Side-chain replacements in a nanobody designed against a PadR family regulator

The target is a DNA-binding PadR family transcriptional regulator from Polymorphobacter multimanifer: MRSRKPSPQTVRVLAALLARAADWRYGYELTKEIGLPSGTLYPVLMRLADQGLLDAEWRASDRPGAPPRHAYRLSRTGVAFALASVDAAAATNTLPGATLA

The starting nanobody, numbered sequentially along its chain, is: QVQLVESGGGLVQAGGSLRLSCAASGSISSIYAMGWYRQAPGKQRELVAAINSNGFAVYADSVKGRFTLSRDNAKNTVYLQMNSLKPEDTAVYYCNVLPKDDYWGQGTQVTVSS

Backbone model:
């Protein structure tokens, strides 16, 4: 298992997955939601899946005419990890206009 | 190592409320979250809500705004307040220590009549 302090980009991915943890999520949806390009997002998703933190499944696309694509969701281990990681990042992270350090 | 006891289920009319509780015996540390999953007949068990030791909680979209999960660390107990219940909330509700599969509760039936 990697360190319990993931990168800021990884935390952003985990937060997006956690926000709809009961749903299967497609990478293209996540790129738009998070604002990460596919070249950054997909390596993060693959790394999380390799760590056992995501489940991945081939599913028919929800976009007309699109080919089947991998959908992702947090595994049970992933839910626990995401809760800890997102909570820790929120406690130490400061956004302009939202929270001051 | 950890035993879980759910309570608070029952039969309720649509629009009603129930409060589930899950008491854990043993050590529930900051490295664990606690959560509720539910399973309706013919469906797979699904996450309803989960909460870490600091009280940070996440909810399935189908229950957001209606269900509230809270935690009393001194009692090793989580509470799921379920308001505005719908017939589709009918299921067996299972308490769980995440990520461990070995720490499921026995389940409590929630039945919401229309």
């Amino acid at each position: 298992m990697r360190s319990r302090k993931p990168s800021p980009q990884t935390v952003r991915v985990l937060a997006a997955l956690l926000a709809r943890a009961a749903d299967w999520r497609y990478g293209y949806e996540l790129t738009k939601e998070i604002g990460l390009p596919s070249g950054t997002l997909y390596p993060v998703l693959m790394r999380l899946a390799d760590q056992g933190l995501l489940d991945a499944e081939w599913r028919a696309s929800d976009r007309p005419g699109a080919p089947p694509r991998h959908a992702y969701r947090l595994s049970r281990t992933g839910v626990a990890f995401a809760l800890a990681s997102v909570d820790a990042a929120a406690a130490t992270n400061t956004l302009p206009g939202a929270t001051l350090a | 190592q950890v035993q879980l006891v759910e309570s608070g289920g029952g039969l309720v009319q649509a629009g009603g409320s129930l409060r589930l509780s899950c008491a854990a015996s043993g050590s529930i540390s900051s490295i664990y979250a606690m959560g509720w999953y539910r399973q309706a007949p013919g469906k797979q068990r699904e996450l309803v809500a989960a909460i870490n030791s600091n009280g940070f909680a996440v909810y399935a979209d189908s229950v957001k705004g209606r269900f509230t999960l809270s935690r009393d660390n001194a009692k090793n107990t989580v509470y799921l307040q379920m308001n505005s219940l719908k017939p589709e909330d009918t299921a067996v509700y299972y308490c769980n220590v995440l990520p461990k599969d070995d720490y499921w509760g026995q389940g409590t039936q929630v039945t919401v009549s229309s």

All structures and outcomes are computed rather than measured, so every judgment of binding rests on a predicted interface.

The first variant carries F56N in the binder's CDR2 and gives a large predicted loss. In the starting design, the phenylalanine ring lies against target L18, L83, V86 and D87, a mostly hydrophobic patch. With asparagine, the binder can no longer be placed reliably. A small polar amide is probably a poor cover for these aliphatic side chains. The starting design remains the running best.

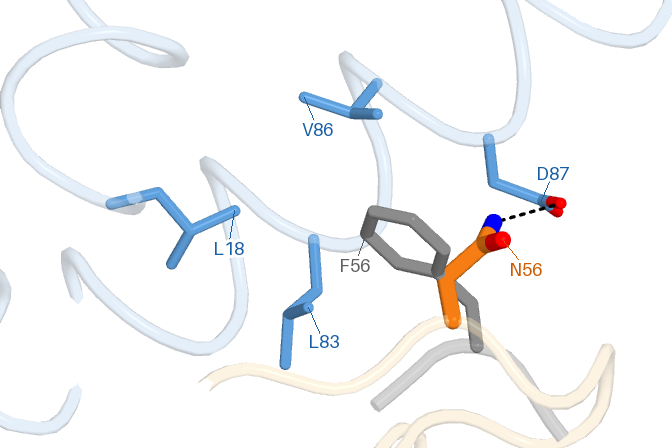
F56N is shown beside target L18, L83, V86 and D87, with the old side chain gray, the new one orange and the target's residues blue. These views use one predicted model apiece and draw its polar contacts as dashes; the text follows the consensus of the predictions, so the two can differ.

K100P, in CDR3, is predicted to be beneficial. Neither residue makes a consistent contact with the target, but others gain: binder Y32 meets target A84, L98 meets A80, and P99 meets R76. Binder D61 also ceases to lie near the like charge of target D23. Proline restricts the backbone and may hold the loop in a more suitable shape. This variant becomes the running best.

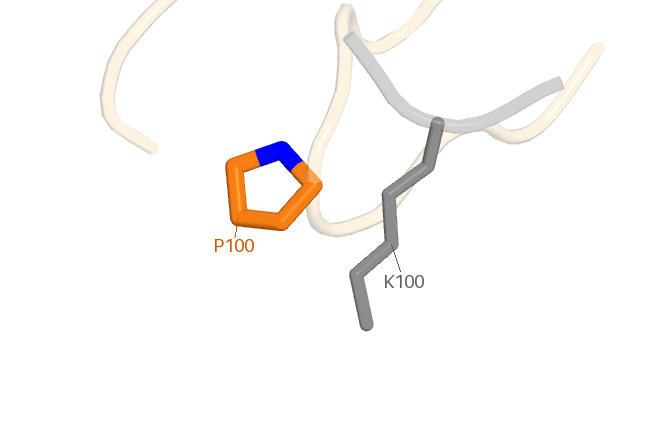
K100P is shown with the old binder laid onto the new pose and no target residue close enough to draw.

With P99T at the neighboring position, the modelled interface improves. The proline rested against target R76 and T77, whereas the threonine forms a backbone hydrogen bond to R76. Binder V97 gains a backbone hydrogen bond to R76 too, P100 reaches T77, and A33 settles against A80, although Y32 leaves A84. Removing the ring may free the main chain to engage the arginine. P99T joins K100P in the running best.

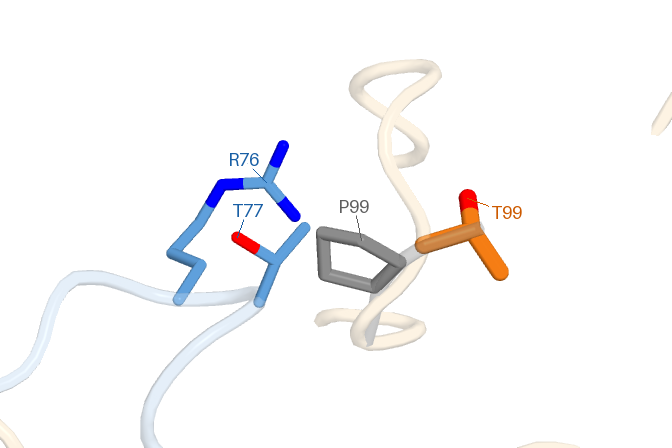
P99T is shown with target R76 and T77.

The combination F56Y+V58A+L98I comes out behind in the prediction. In CDR2, tyrosine keeps the contacts with target L83, V86 and D87 but not L100, and alanine keeps L18 but not L83. In CDR3, isoleucine retains A80 and trades V79 for R76. Binder D61 and D102 gain contacts with target R20 and R76, respectively, but the V97 hydrogen bond and the P100 contact disappear. Branching near the backbone at position 98 could disturb the loop, though no single replacement can be blamed.

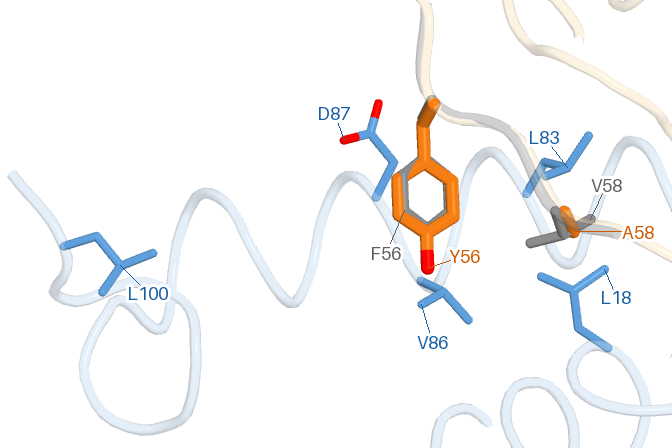
F56Y and V58A are shown with target L18, L83, V86, D87 and L100.

N52W+N96Y+L98M is expected to be a much weaker binder, and its position on the target is uncertain. In the running best, binder N52 hydrogen-bonds to target D87, N96 hydrogen-bonds to R76, and L98 lies on V79 and A80. Large aromatic rings may fit badly where compact amides served charged partners, but their effects cannot be separated from each other or from that of the methionine.

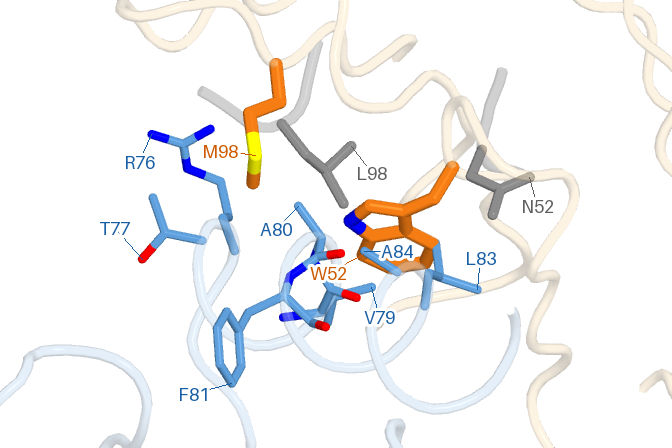
N52W and L98M are laid onto the earlier design's pose, near target residues including R76, V79, A80 and L83.

A57T, in CDR2, is predicted to be neutral. Alanine has no persistent target contact, and threonine only grazes target L83, apparently too lightly to matter. The replacement is not kept.

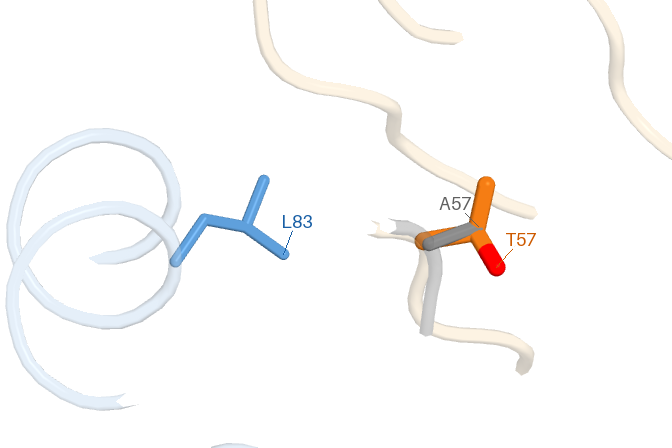
A57T is shown with target L83.

Next to it, V58F gives a predicted loss. Valine touches target L18 and L83, while phenylalanine keeps L18 and reaches A19 and A21 instead of L83. Binder D101 gains a backbone hydrogen bond to R76, but framework K64 loses its hydrogen bond to the backbone of target A19, V97 loses its bond to R76, and L98 leaves A80. The bulky ring seems to shift the binder at the expense of contacts elsewhere.

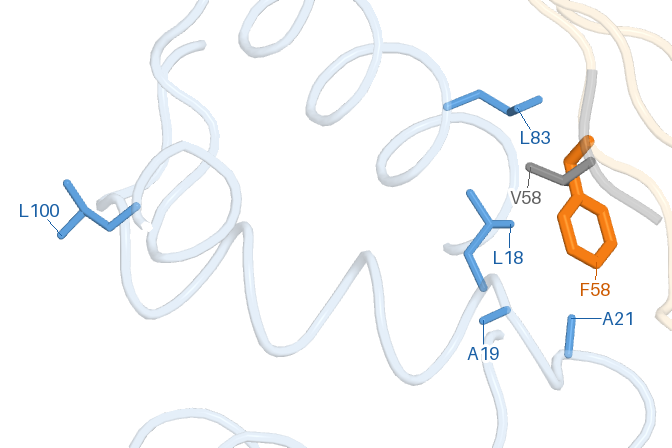
V58F is shown with target L18, A19, A21, L83 and L100.

I28V+A57T+V58A comes out ahead in the prediction. Position 28, in CDR1, makes no regular contact before or after. T57 brushes target L83, and A58 retains L18 while giving up L83. These contacts do not explain the gain. A57T alone was neutral and V58A was earlier part of a predicted loss, so credit stays with the combination. All three replacements enter the running best.

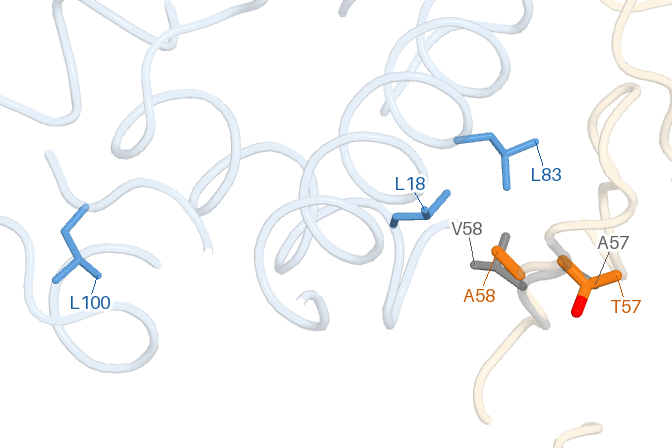
V58A and A57T are shown with target L18, L83 and L100.

I31K, in CDR1, leaves the prediction essentially unchanged. Neither side chain engages the target consistently, which probably explains why a charge can stand in for a hydrophobic group here. The running best keeps isoleucine.

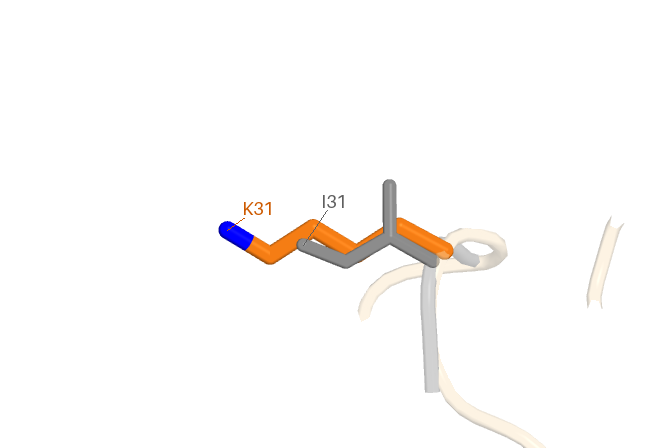
I31K is shown with no target residue near enough to draw.

With F56L+A58V+P100K, the modelled interface deteriorates. Leucine keeps target L83 and D87 and touches target L100, but loses V86. The restored valine and lysine still meet L18 and T77, respectively. Binder Y32 gains a contact with target A84 and D61 a salt bridge with R20, while L47 leaves V79 and L98 leaves A80. Poorer hydrophobic coverage or a looser CDR3 could be responsible, and this variant does not distinguish them.

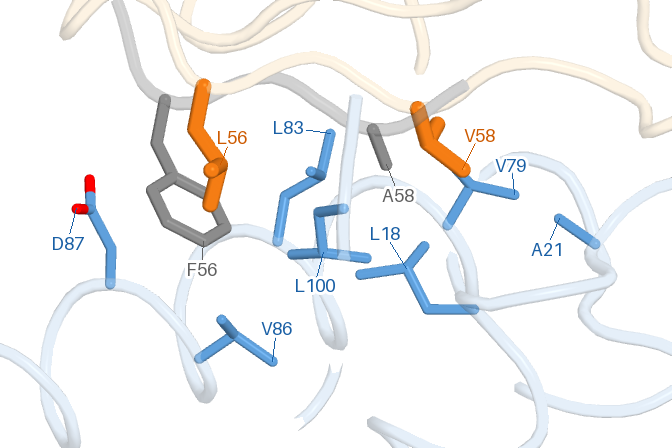
F56L and A58V are shown with target residues including L18, L83, V86, D87 and L100.

L98G is predicted to be strongly deleterious. In the running best, the leucine fits against target R76, V79 and A80, whereas glycine makes only glancing contact with R76, T77 and A80. Binder N96 also loses its hydrogen bond to R76. The leucine probably both covers this stretch of helix and steadies the surrounding loop, and glycine has no side chain for either task.

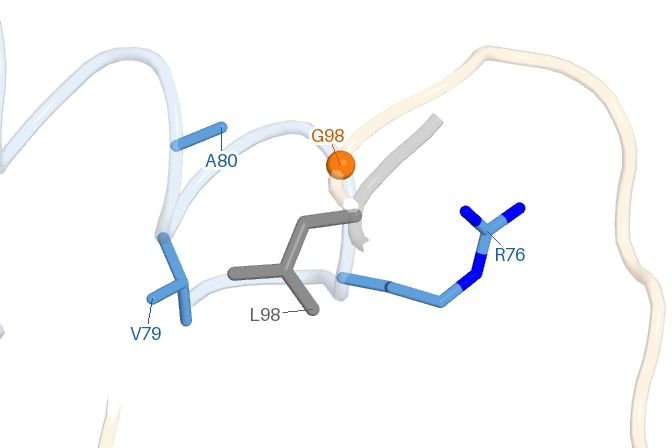
L98G is shown with target R76, V79 and A80.

A50R+F56L+D101A falls far behind in the prediction and yields no dependable model of the complex. Beforehand, binder A50 in CDR2 lightly touches target V79 and L83, F56 covers L83, V86 and D87, and D101 in CDR3 skims R76. A long, charged arginine facing hydrophobic residues is a plausible cause, but the other replacements may contribute.

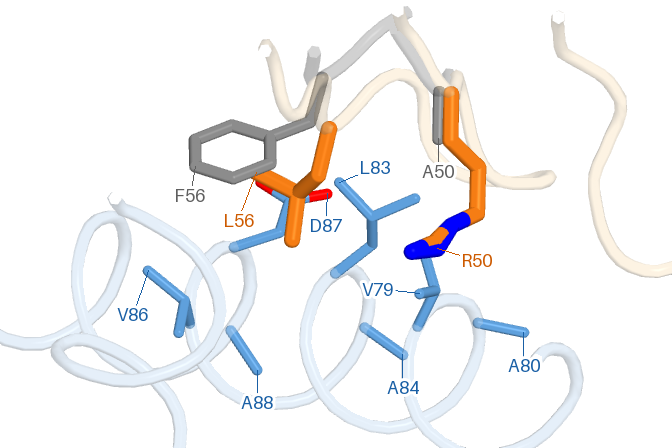
F56L and A50R are laid onto the earlier design's pose, near target residues including V79, L83, V86 and D87.

A large predicted loss follows I51T+N52E+Y59E, all in CDR2, and the binding arrangement is unresolved. Binder I51 had only slight contact with target L83, as did Y59 with L18 and A19. N52 lay against L83 and hydrogen-bonded to D87. Glutamate there would replace a hydrogen-bond donor with a negative charge near the aspartate, a likely source of repulsion, though it is not tested alone.

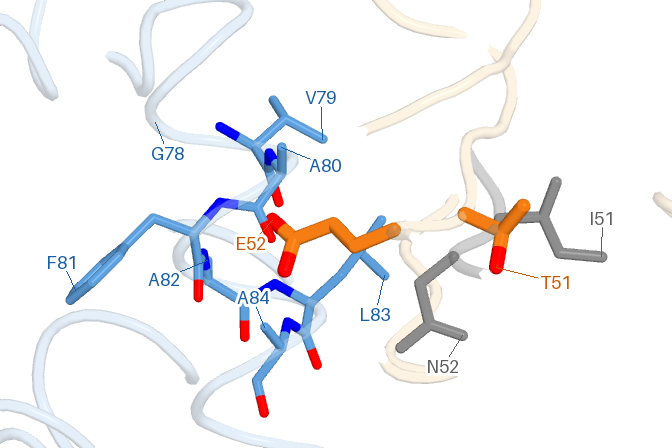
N52E and I51T are laid onto the earlier design's pose, near target residues including V79, A80, L83 and A84.

A33K, in CDR1, is expected to bind much more weakly. The alanine sits directly against target A80, and with lysine no trustworthy placement emerges. A site where two methyl groups meet probably offers little room for a long side chain and no partner for its charge.

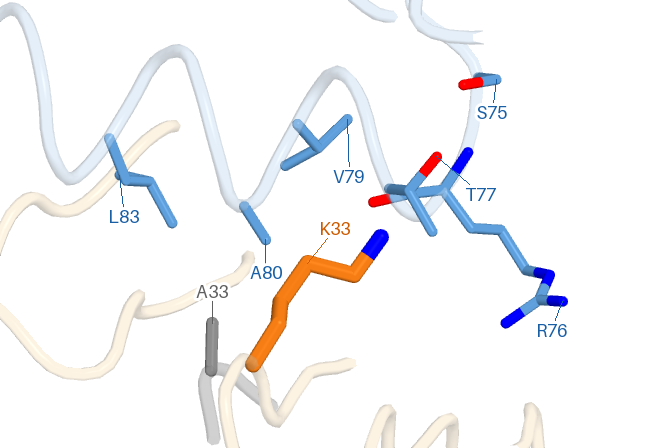
A33K is laid onto the earlier design's pose, near target residues including R76, V79, A80 and L83.

At the same position, A33V is predicted to be deleterious, though less severely. Valine keeps target A80 and adds L83, but binder L98 loses A80 and V97 loses its backbone hydrogen bond to R76. Even modest hydrophobic bulk appears to push CDR3 out of place. Together, the two variants suggest that size is limiting here.

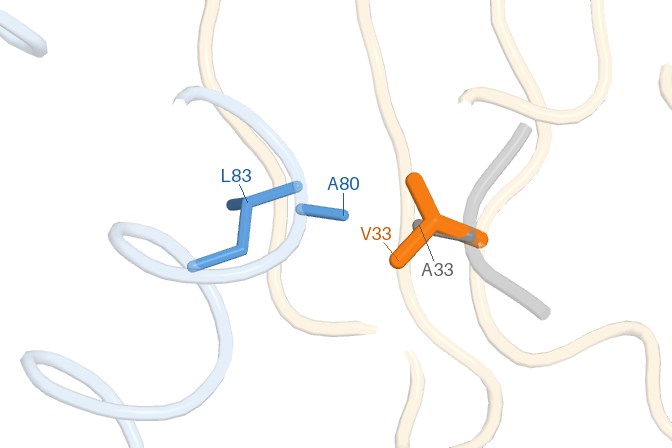
A33V is shown with target A80 and L83.

With A50T, the modelled interface deteriorates sharply, and the binder has no well-defined position. The alanine only just touches target V79 and L83, yet threonine's added branch and hydroxyl may be hard to accommodate against them. This reading also fits the variant containing A50R. A light contact need not mean there is room to spare.

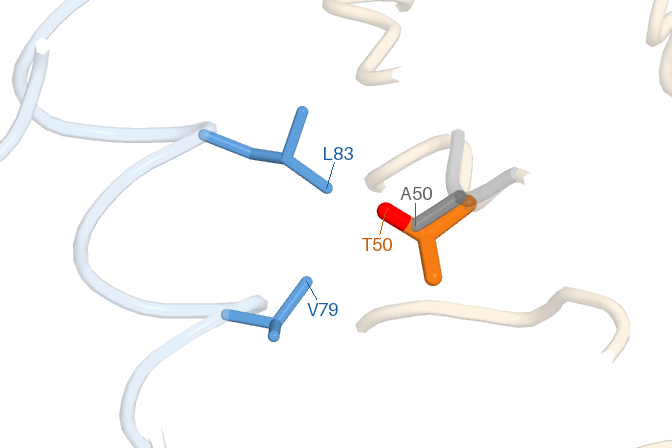
A50T is laid onto the earlier design's pose, beside target V79 and L83.

Y59V is predicted to be about neutral. The tyrosine grazes target L18 and A19, and valine grazes only A19, so the ring seems to contribute little. The running best is unchanged.

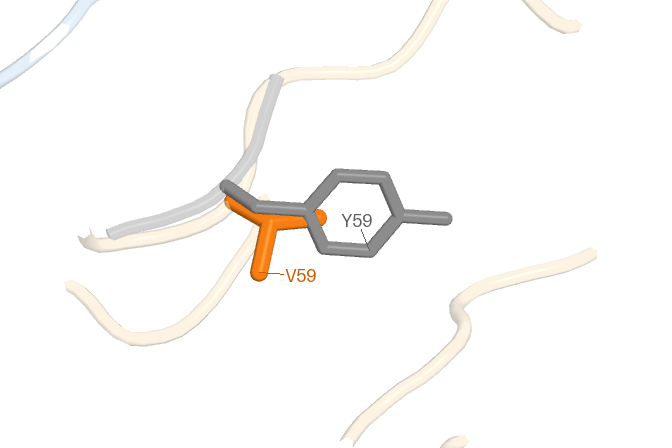
Y59V is shown with no target residue close enough to draw.

The best design overall carries I28V+A57T+V58A+P99T+K100P. It has a confidently modelled interface and is predicted to bind far better than the starting design. Its sequence is: QVQLVESGGGLVQAGGSLRLSCAASGSVSSIYAMGWYRQAPGKQRELVAAINSNGFTAYADSVKGRFTLSRDNAKNTVYLQMNSLKPEDTAVYYCNVLTPDDYWGQGTQVTVSS

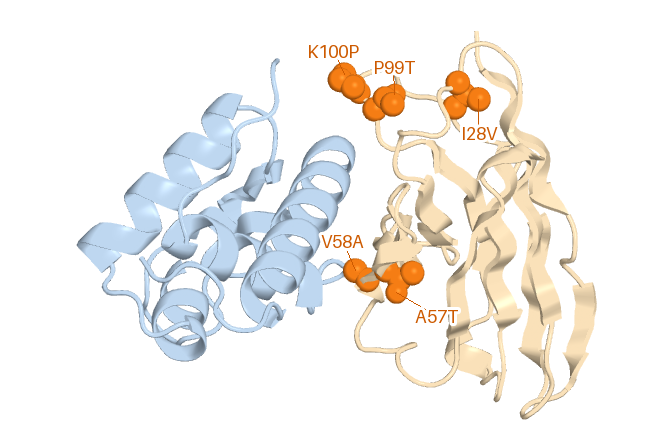
The final complex has the target in pale blue and the binder in pale orange, with side chains that differ from the start as orange spheres.

The predictions favor a binder that fits closely along the target's helical surface from R76 to D87. The hydrophobic part calls for leucine at binder position 98, over V79 and A80, and phenylalanine at 56, over L83 and V86. Alanine is preferred at 33 and 50, which face the same surface. A small side chain suits position 58, beside target L18, where phenylalanine is disfavored.

The charged ends of that surface call for polar partners. Target D87 hydrogen-bonds to binder N52 and N54. Target R76 hydrogen-bonds to N96, makes backbone hydrogen bonds with V97 and T99, and forms a salt bridge with D102, in a loop where threonine at 99 and proline at 100 are favored. The binder's framework extends the interface, with Y37 and W104 against target R76, L47 against V79, Q44 bonded to W24 and E57, and K64 bonded to the backbone of A19.

Binder positions 31, 57 and 59 tolerate the replacements tried. The predictions argue against enlarging 33 or 50, putting a small polar residue at 56, removing the side chain at 98 and, less certainly, exchanging the asparagines at 52 and 96 for bulky or acidic residues. A new contact is of little predicted value if it displaces the CDR3 contacts with target R76 and A80.